# Designing a minibinder for a glycosyltransferase 2-like protein

The target is the glycosyltransferase 2-like domain-containing protein from *Wenzhouxiangella limi*.

Target sequence: MTGMEKASIFVSIAAFCDPFLRFTIESLFKQASVPETLVLGVVDQSAEPIGPWLAAQPFADQVRYLHIDPLHSRGVCWARHLAQTLYDDEAYFLQVDSHTWFAARCDDALRAGDRKIAGGFHRAQRHRLSEPAHRLAQVRPGQGVAVMSELRPCLSPGPGC

Starting binder: NYYPFLRMIDDILGDFSSKEERRDVLREIVDILNENRDYFSEKEVKDFYEAVDFVQKYYGISL

In silico complex, binder last:
């Protein structure tokens, strides 16, 4: 950095009744080296919205939040699309699962193209640690699987997520 | 209410087909919760372990 702020990171999170959602958000802000450069887009499909909890956090103005009644959910692809609509030209785009944890200085690692930024539990996330992925965040073995990082066009909900 | 934990764990384990893989992943989930217990109330921890017990029985795995 030449004395300027580090580039912004948009973090897209779609959650469906996920009790780890608050942990995922707090882990991200706790582990980032420059958390003030984070902007989150959160689609919270839950019976007990986390909006009140978010409003009480020191990072409240960094989170763009939508709550959806889970009975009105149209699936994961639809929710991820909604979360992408919250993106506003931040320099980096990171999509994570709602039950993700982050390595220390994960934002620096992401900007550097480092593979050690976050953990996840799903099979695809666990196996991607051994592959170079230019648009996907990855996590070293032993902590789970890195999550995807990708700019996605604004599309109608549908098959193919 | 342990159902949200159960749904999350079952969704994750459904990615895997072997008991060994599911057991390893379930162990990792348990370890992460234990390492970050401060984010969860005593009731949430109890609900989480109820979900883990159910999943072990359902998939025929033991930690």
């Amino acid at each position: 950095m030449t004395g300027m702020e580090k580039a912004s990171i948009f973090v897209s999170i779609a959650a469906f009744c996920d009790p780890f959602l608050r942990f995922t958000i707090e882990s991200l802000f706790k582990q980032a080296s420059v958390p003030e450069t984070l902007v989150l887009g959160v689609v919270d499909q839950s019976a007990e919205p986390i909006g009140p909890w978010l409003a009480a956090q020191p990072f409240a103005d960094q989170v763009r939040y939508l709550h959806i009644d889970p009975l009105h959910s149209r699936g994961v692809c639809w929710a991820r699309h909604l979360a992408q609509t919250l993106y506003d030209d931040e320099a980096y785009f990171l999509q994570v699962d709602s039950h993700t944890w982050f390595a220390a200085r994960c934002d620096d690692a992401l900007r550097a193209g480092d593979r050690k930024i976050a953990g996840g539990f799903h099979r695809a996330q666990r196996h991607r640690l051994s592959e170079p992925a230019h648009r996907l965040a990855q996590v070293r073995p032993g902590q789970g699987v890195a999550v995807m990082s990708e700019l996605r066009p604004c599309l109608s909900p549908g098959p193919g997520c | 209410n342990y159902y949200p934990f159960l749904r999350m764990i079952d969704d994750i384990l459904g990615d895997f087909s072997s008991k060994e893989e599911r057991r390893d992943v379930l162990r990792e989930i348990v370890d992460i919760l234990n390492e970050n217990r401060d984010y969860f109330s005593e009731k949430e921890v109890k609900d989480f372990y109820e979900a883990v017990d159910f999943v072990q029985k359902y998939y025929g795995i033991s930690l």

All structures and binding effects here are computed predictions, not laboratory measurements.

## Helices 1 and 2

Binder Ile12 rests against target His99, Phe121 and His122. How is I12S expected to change affinity relative to the reference, the best design so far (here, the starting binder)?

Result: Predicted affinity falls. The candidate cannot be placed reliably on the target, perhaps because serine is too small and polar for these rings.

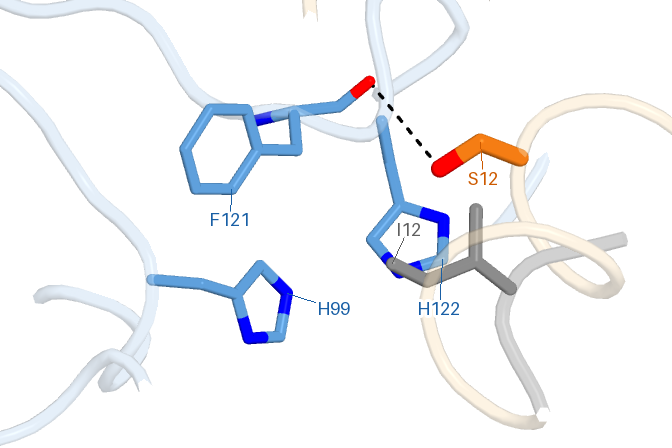
I12S beside target His99, Phe121 and His122, with the old side chain gray, the new one orange and target residues blue. Dashes in these pictures mark polar contacts in a single prediction; the text goes by what most predictions agree on, which may be fewer bonds.

Binder Pro4 lies against target Pro19. Would P4L be likely to loosen the binder's hold?

Result: Yes, the predicted hold weakens. No dependable binding arrangement emerges, leaving the cause unclear.

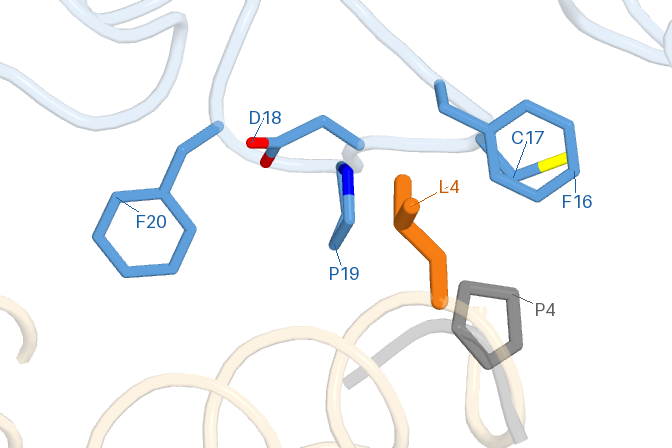
P4L overlaid on the reference pose, near target Phe16, Pro19 and Phe20.

Binder Tyr39, on helix 2, touches target Phe23 and Glu26. Does Y39M make a stronger or weaker binder?

Result: A far stronger one, as modelled, and it becomes the reference. Met39 keeps both partners, adds contact with target Arg22 and hydrogen-bonds to it through its own backbone. Binder Ile29 and Ile32 also reach target Phe20, although some contacts elsewhere disappear. Flexible methionine may let the helix settle better than a rigid ring does.

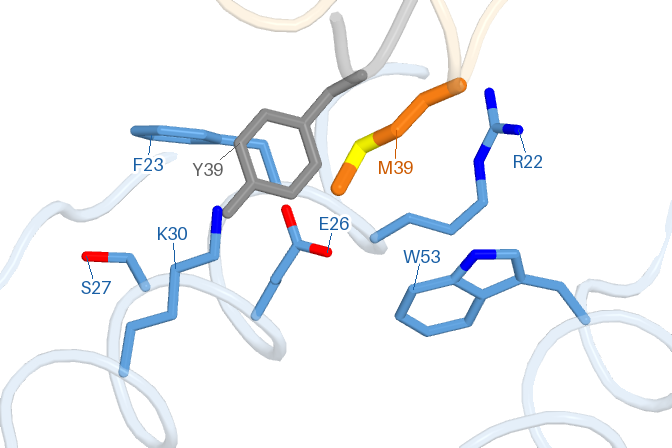
Y39M with target Arg22, Phe23, Glu26 and Trp53.

Binder Ile32 now sits among target Phe20, Phe23 and Phe121. Does I32E help or hurt binding?

Result: It hurts predicted binding badly, and the binder's placement becomes uncertain. Burying a negative charge among aromatic rings is probably costly.

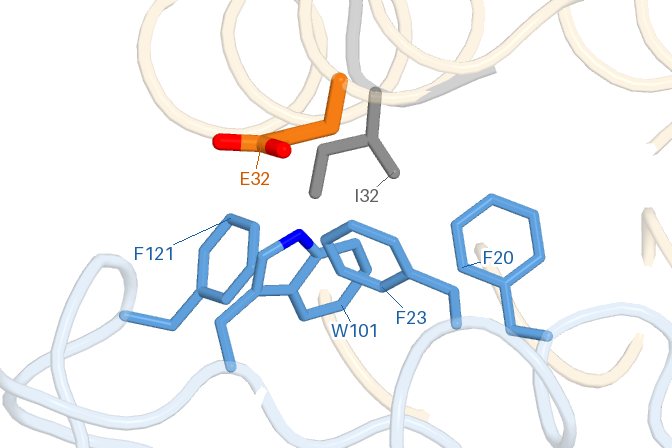
I32E with target Phe20, Phe23, Trp101 and Phe121.

Binder Met8 touches target Pro19, Phe20 and His99; binder Leu33 meets target Phe20; and binder Met39 contacts target Arg22, Phe23 and Glu26. With M8S, L33F and M39Y together, is binding tighter or looser?

Result: Looser, by prediction. The binder shifts, and its Ser8 hydrogen-bonds to target Asp18 but packs less widely. Binder Phe33 has no lasting contact, and binder Tyr39 loses target Arg22 while hydrogen-bonding to Glu26. Lost packing may outweigh the new bonds, though no single replacement can be blamed.

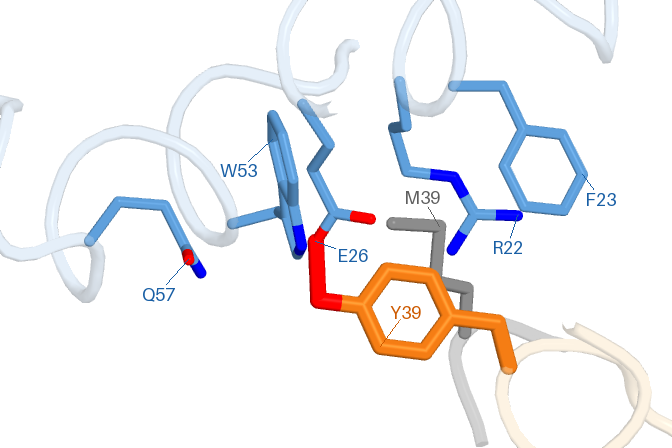
M39Y with target Arg22, Phe23 and Glu26.

Binder Asp11 grazes target His122, binder Asp15 hydrogen-bonds to target His122 and Arg123, and binder Ile32 contacts target Phe20, Phe23 and Phe121. Do D11S, D15Q and I32E together improve binding?

Result: No, computed binding is much worse, with no trustworthy placement. I32E is damaging alone and may be enough to explain this.

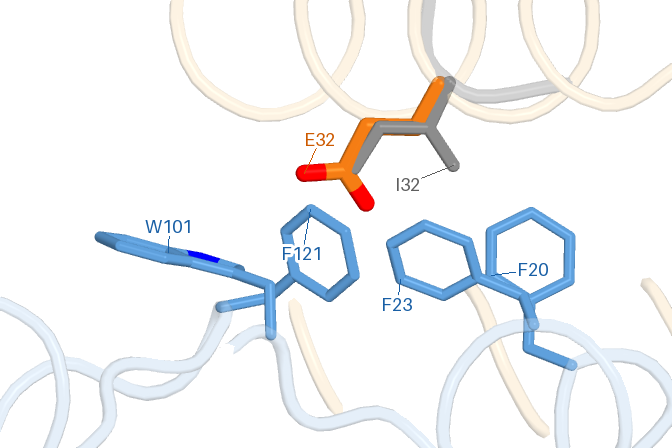
I32E overlaid on the reference pose, near target Phe20, Phe23 and Phe121.

Binder Arg7 lies against target Phe16 and hydrogen-bonds to its backbone. Binder Glu28 forms a salt bridge with target Arg126, and binder Ile29 touches target Phe20 and Phe121. What affinity change is expected from R7F, E28M and I29E?

Result: A large predicted decrease. Binder Phe7 finds no steady partner, Met28 trades the salt bridge for target Trp101 and Phe121, and binder Glu29 keeps only target Phe121. Lost polar bonds and a charge beside a ring could both contribute.

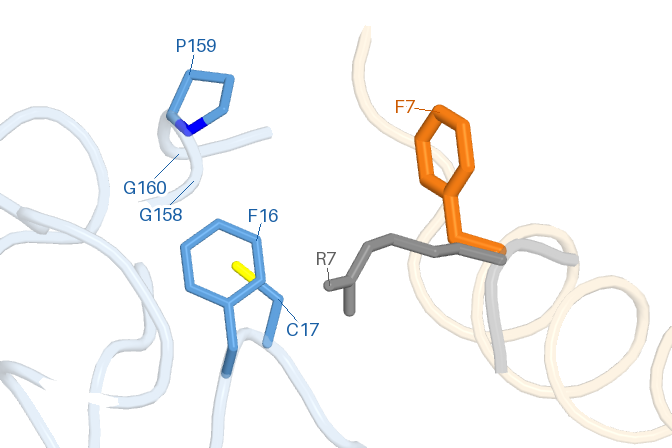
R7F with target Phe16, Cys17 and Pro159.

## Helix 1 and the adjoining loop

Binder Phe5 touches target Pro19, binder Phe16 lies against target Arg123 and Arg126, and binder Asp24 has no regular partner. Would F5Y, F16Y and D24E compromise the hold?

Result: Unlikely; the predicted hold tightens, and all three replacements enter the reference. Binder Tyr5 keeps target Pro19, while binder Glu24 only brushes target Arg126. Binder Tyr16 retains its packing and hydrogen-bonds to the backbone of target Phe121 and Arg123. Its hydroxyl may help, but this candidate does not isolate that effect.

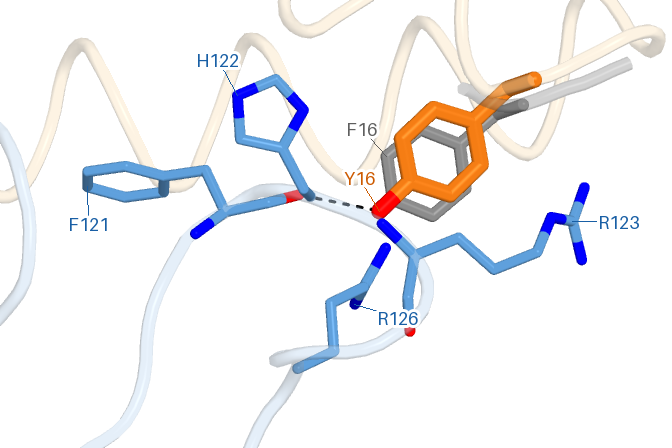
F16Y with target Phe121, His122, Arg123 and Arg126.

Binder Pro4 still meets target Pro19. Is P4L stronger or weaker than this updated reference?

Result: Much weaker in the prediction, again without a reliable placement. Proline's compact, rigid ring may suit the start of helix 1.

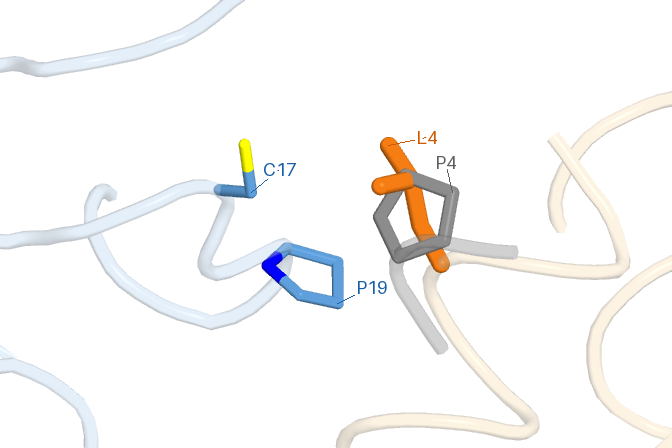
P4L with target Cys17 and Pro19.

Binder Arg7 bonds to the backbone of target Phe16, binder Tyr16 engages target Phe121, Arg123 and Arg126, and binder Phe48 skims target Phe20. Do R7Y, Y16D and F48W help or hurt?

Result: They hurt modelled binding greatly. The complex is too uncertain to show which replacement is responsible.

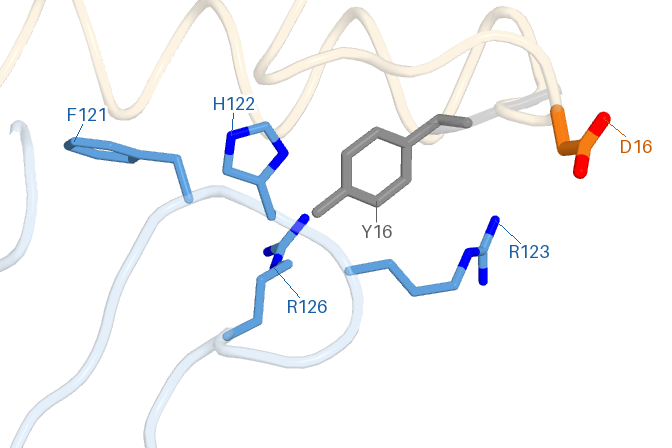
Y16D overlaid on the reference pose, near target Phe121, Arg123 and Arg126.

Binder Tyr16 provides hydrogen bonds to the target backbone and packing against target Arg123 and Arg126. Does the Y16R candidate bind more tightly or more loosely?

Result: Neither; predicted binding is similar, and the reference stays. Binder Arg16 makes no sustained contact, but the binder shifts, gaining hydrogen bonds from its Arg7 and Asp11 to target Cys17 and His99, respectively. These may offset the losses, which include contacts with target His122.

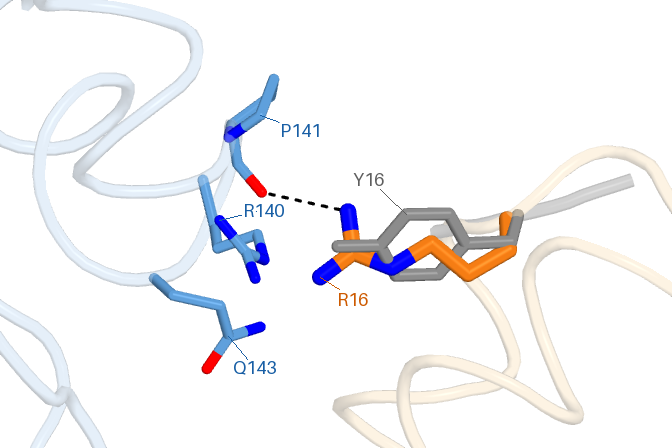
Y16R near target Arg140, Pro141 and Gln143, with the old binder overlaid on the new pose.

Binder Asp15 hydrogen-bonds to target His122 and Arg123. Does D15Q alone improve binding?

Result: No, predicted binding drops sharply. Binder Gln15 has no stable contact, and neighboring Tyr16 loses its bond to target Arg123 and its packing against Arg126. Aspartate's negative charge may help secure this arginine-rich stretch.

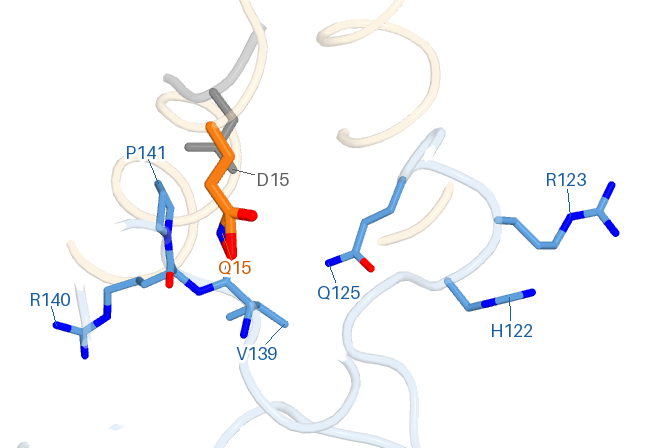
D15Q with target His122, Arg123 and Gln125.

Binder Ile12 still spans target His99, Phe121 and His122. What affinity change is expected from I12S in the present reference?

Result: A computed decrease. Serine reaches only target Phe121, suggesting that isoleucine's bulk is needed to touch the histidines too.

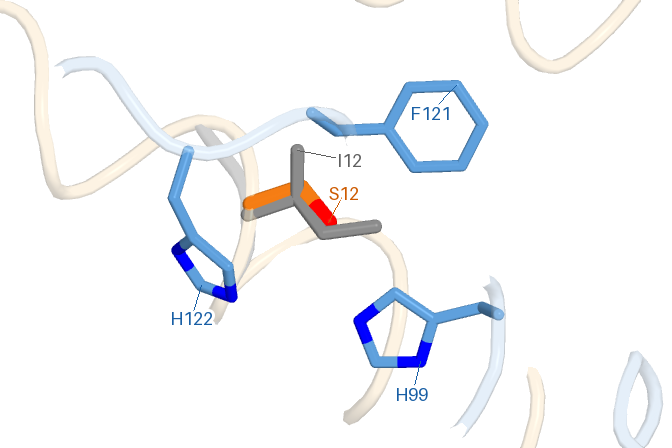
I12S near target His99, Phe121 and His122, with the old binder overlaid on the new pose.

## The aromatic patch and its edges

Binder Leu33 leans on target Phe20. Would L33H weaken the hold?

Result: Yes, severely, according to the prediction. Histidine still touches target Phe20, but binder Ile32 no longer does. A polar ring probably fits this oily surface poorly.

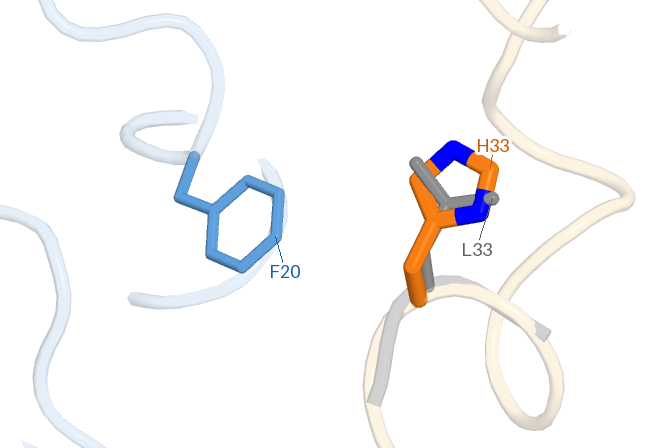
L33H with target Phe20.

Binder Arg7 both contacts target Phe16 and bonds to its backbone. Does R7W give a stronger or weaker binder?

Result: A weaker one, as computed. Tryptophan just grazes target Phe16, and the hydrogen bond is gone. Arginine's flexible reach and polar tip seem better suited to this backbone.

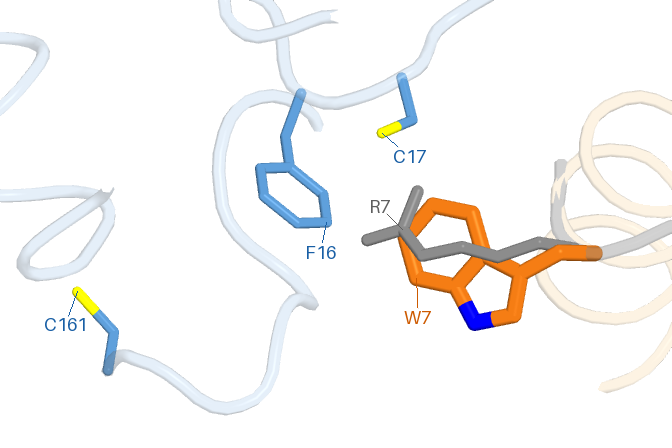
R7W with target Phe16, Cys17 and Cys161.

Binder Asp15 holds its acidic group beside target His122 and Arg123. Does D15E help or hurt?

Result: Neither; modelled binding is about equal, so the reference keeps aspartate. Glutamate preserves the hydrogen bonds to target His122 and the Arg123 backbone. Since similarly sized glutamine does not, charge appears to matter more than length.

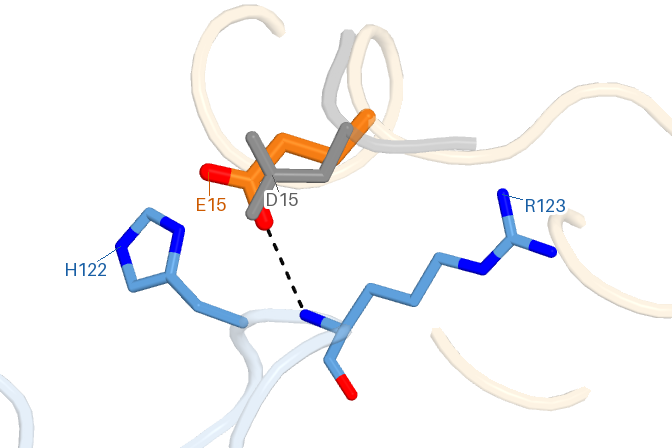
D15E with target His122 and Arg123.

Binder Pro4 has target Pro19 as its partner. Does P4E make binding tighter or looser?

Result: Predicted binding is looser. Glutamate touches target Cys17 as well as Pro19, so the contacts do not explain the decline. As with leucine, losing proline's backbone constraint may matter.

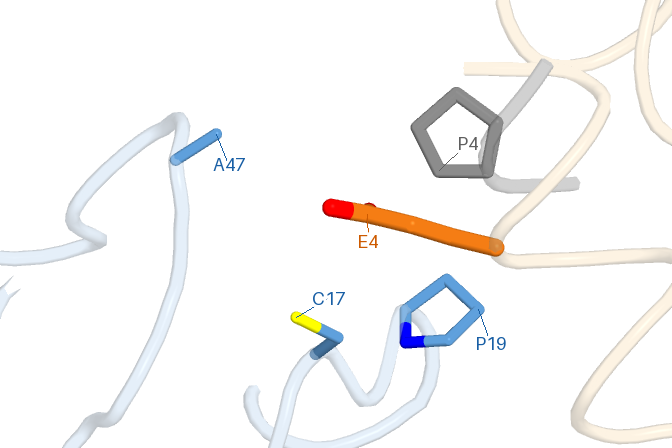
P4E with target Cys17, Pro19 and Ala47.

Binder Ile32 nestles among target Phe20, Phe23 and Phe121. Does I32V improve binding?

Result: Yes, predicted binding improves, and this candidate becomes the reference. Valine touches the same rings, so the contacts alone offer no explanation. Its smaller nonpolar side chain may fit with less crowding.

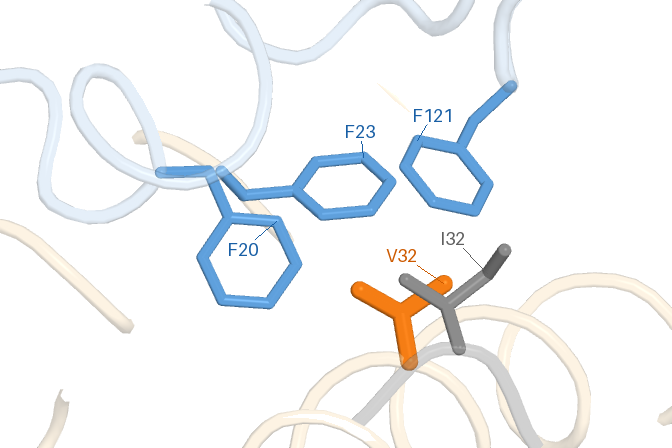
I32V with target Phe20, Phe23 and Phe121.

## The whole interface

The best design carries F5Y, F16Y, D24E, I32V and Y39M, and is predicted to bind far better than the starting binder.

Final binder: NYYPYLRMIDDILGDYSSKEERREVLREIVDVLNENRDMFSEKEVKDFYEAVDFVQKYYGISL

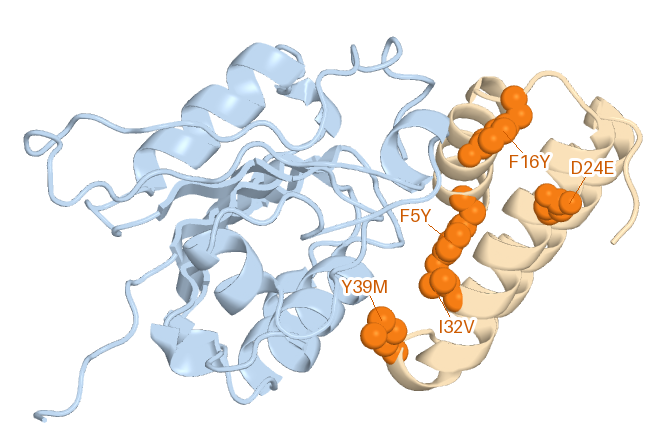
The final complex, with the target pale blue, the binder pale orange and side chains that differ from the start as orange spheres.

The predictions favor a nonpolar binder face against target Phe20, Phe23 and Phe121, built from binder Met8, Ile12, Ile29, Val32 and Leu33. Size appears to matter: valine improves on isoleucine at binder position 32, while serine seems too small at 12. At position 39, flexible methionine is strongly preferred to tyrosine beside target Arg22.

Around that face, they favor binder Pro4 at the start of helix 1, Arg7 for bonding to the target backbone, and an acidic residue at 15 facing target His122 and Arg123. Binder Tyr16 adds hydrogen bonds, though arginine does about as well in a shifted arrangement. Binder Glu21, Glu28 and Glu44 form salt bridges with target Arg123, Arg126 and Arg22, respectively, but none is tested alone.

The predictions argue against putting charged or polar side chains into the aromatic patch, placing a bulky ring at binder position 7, replacing Pro4 with leucine or glutamate, or removing the charge at position 15.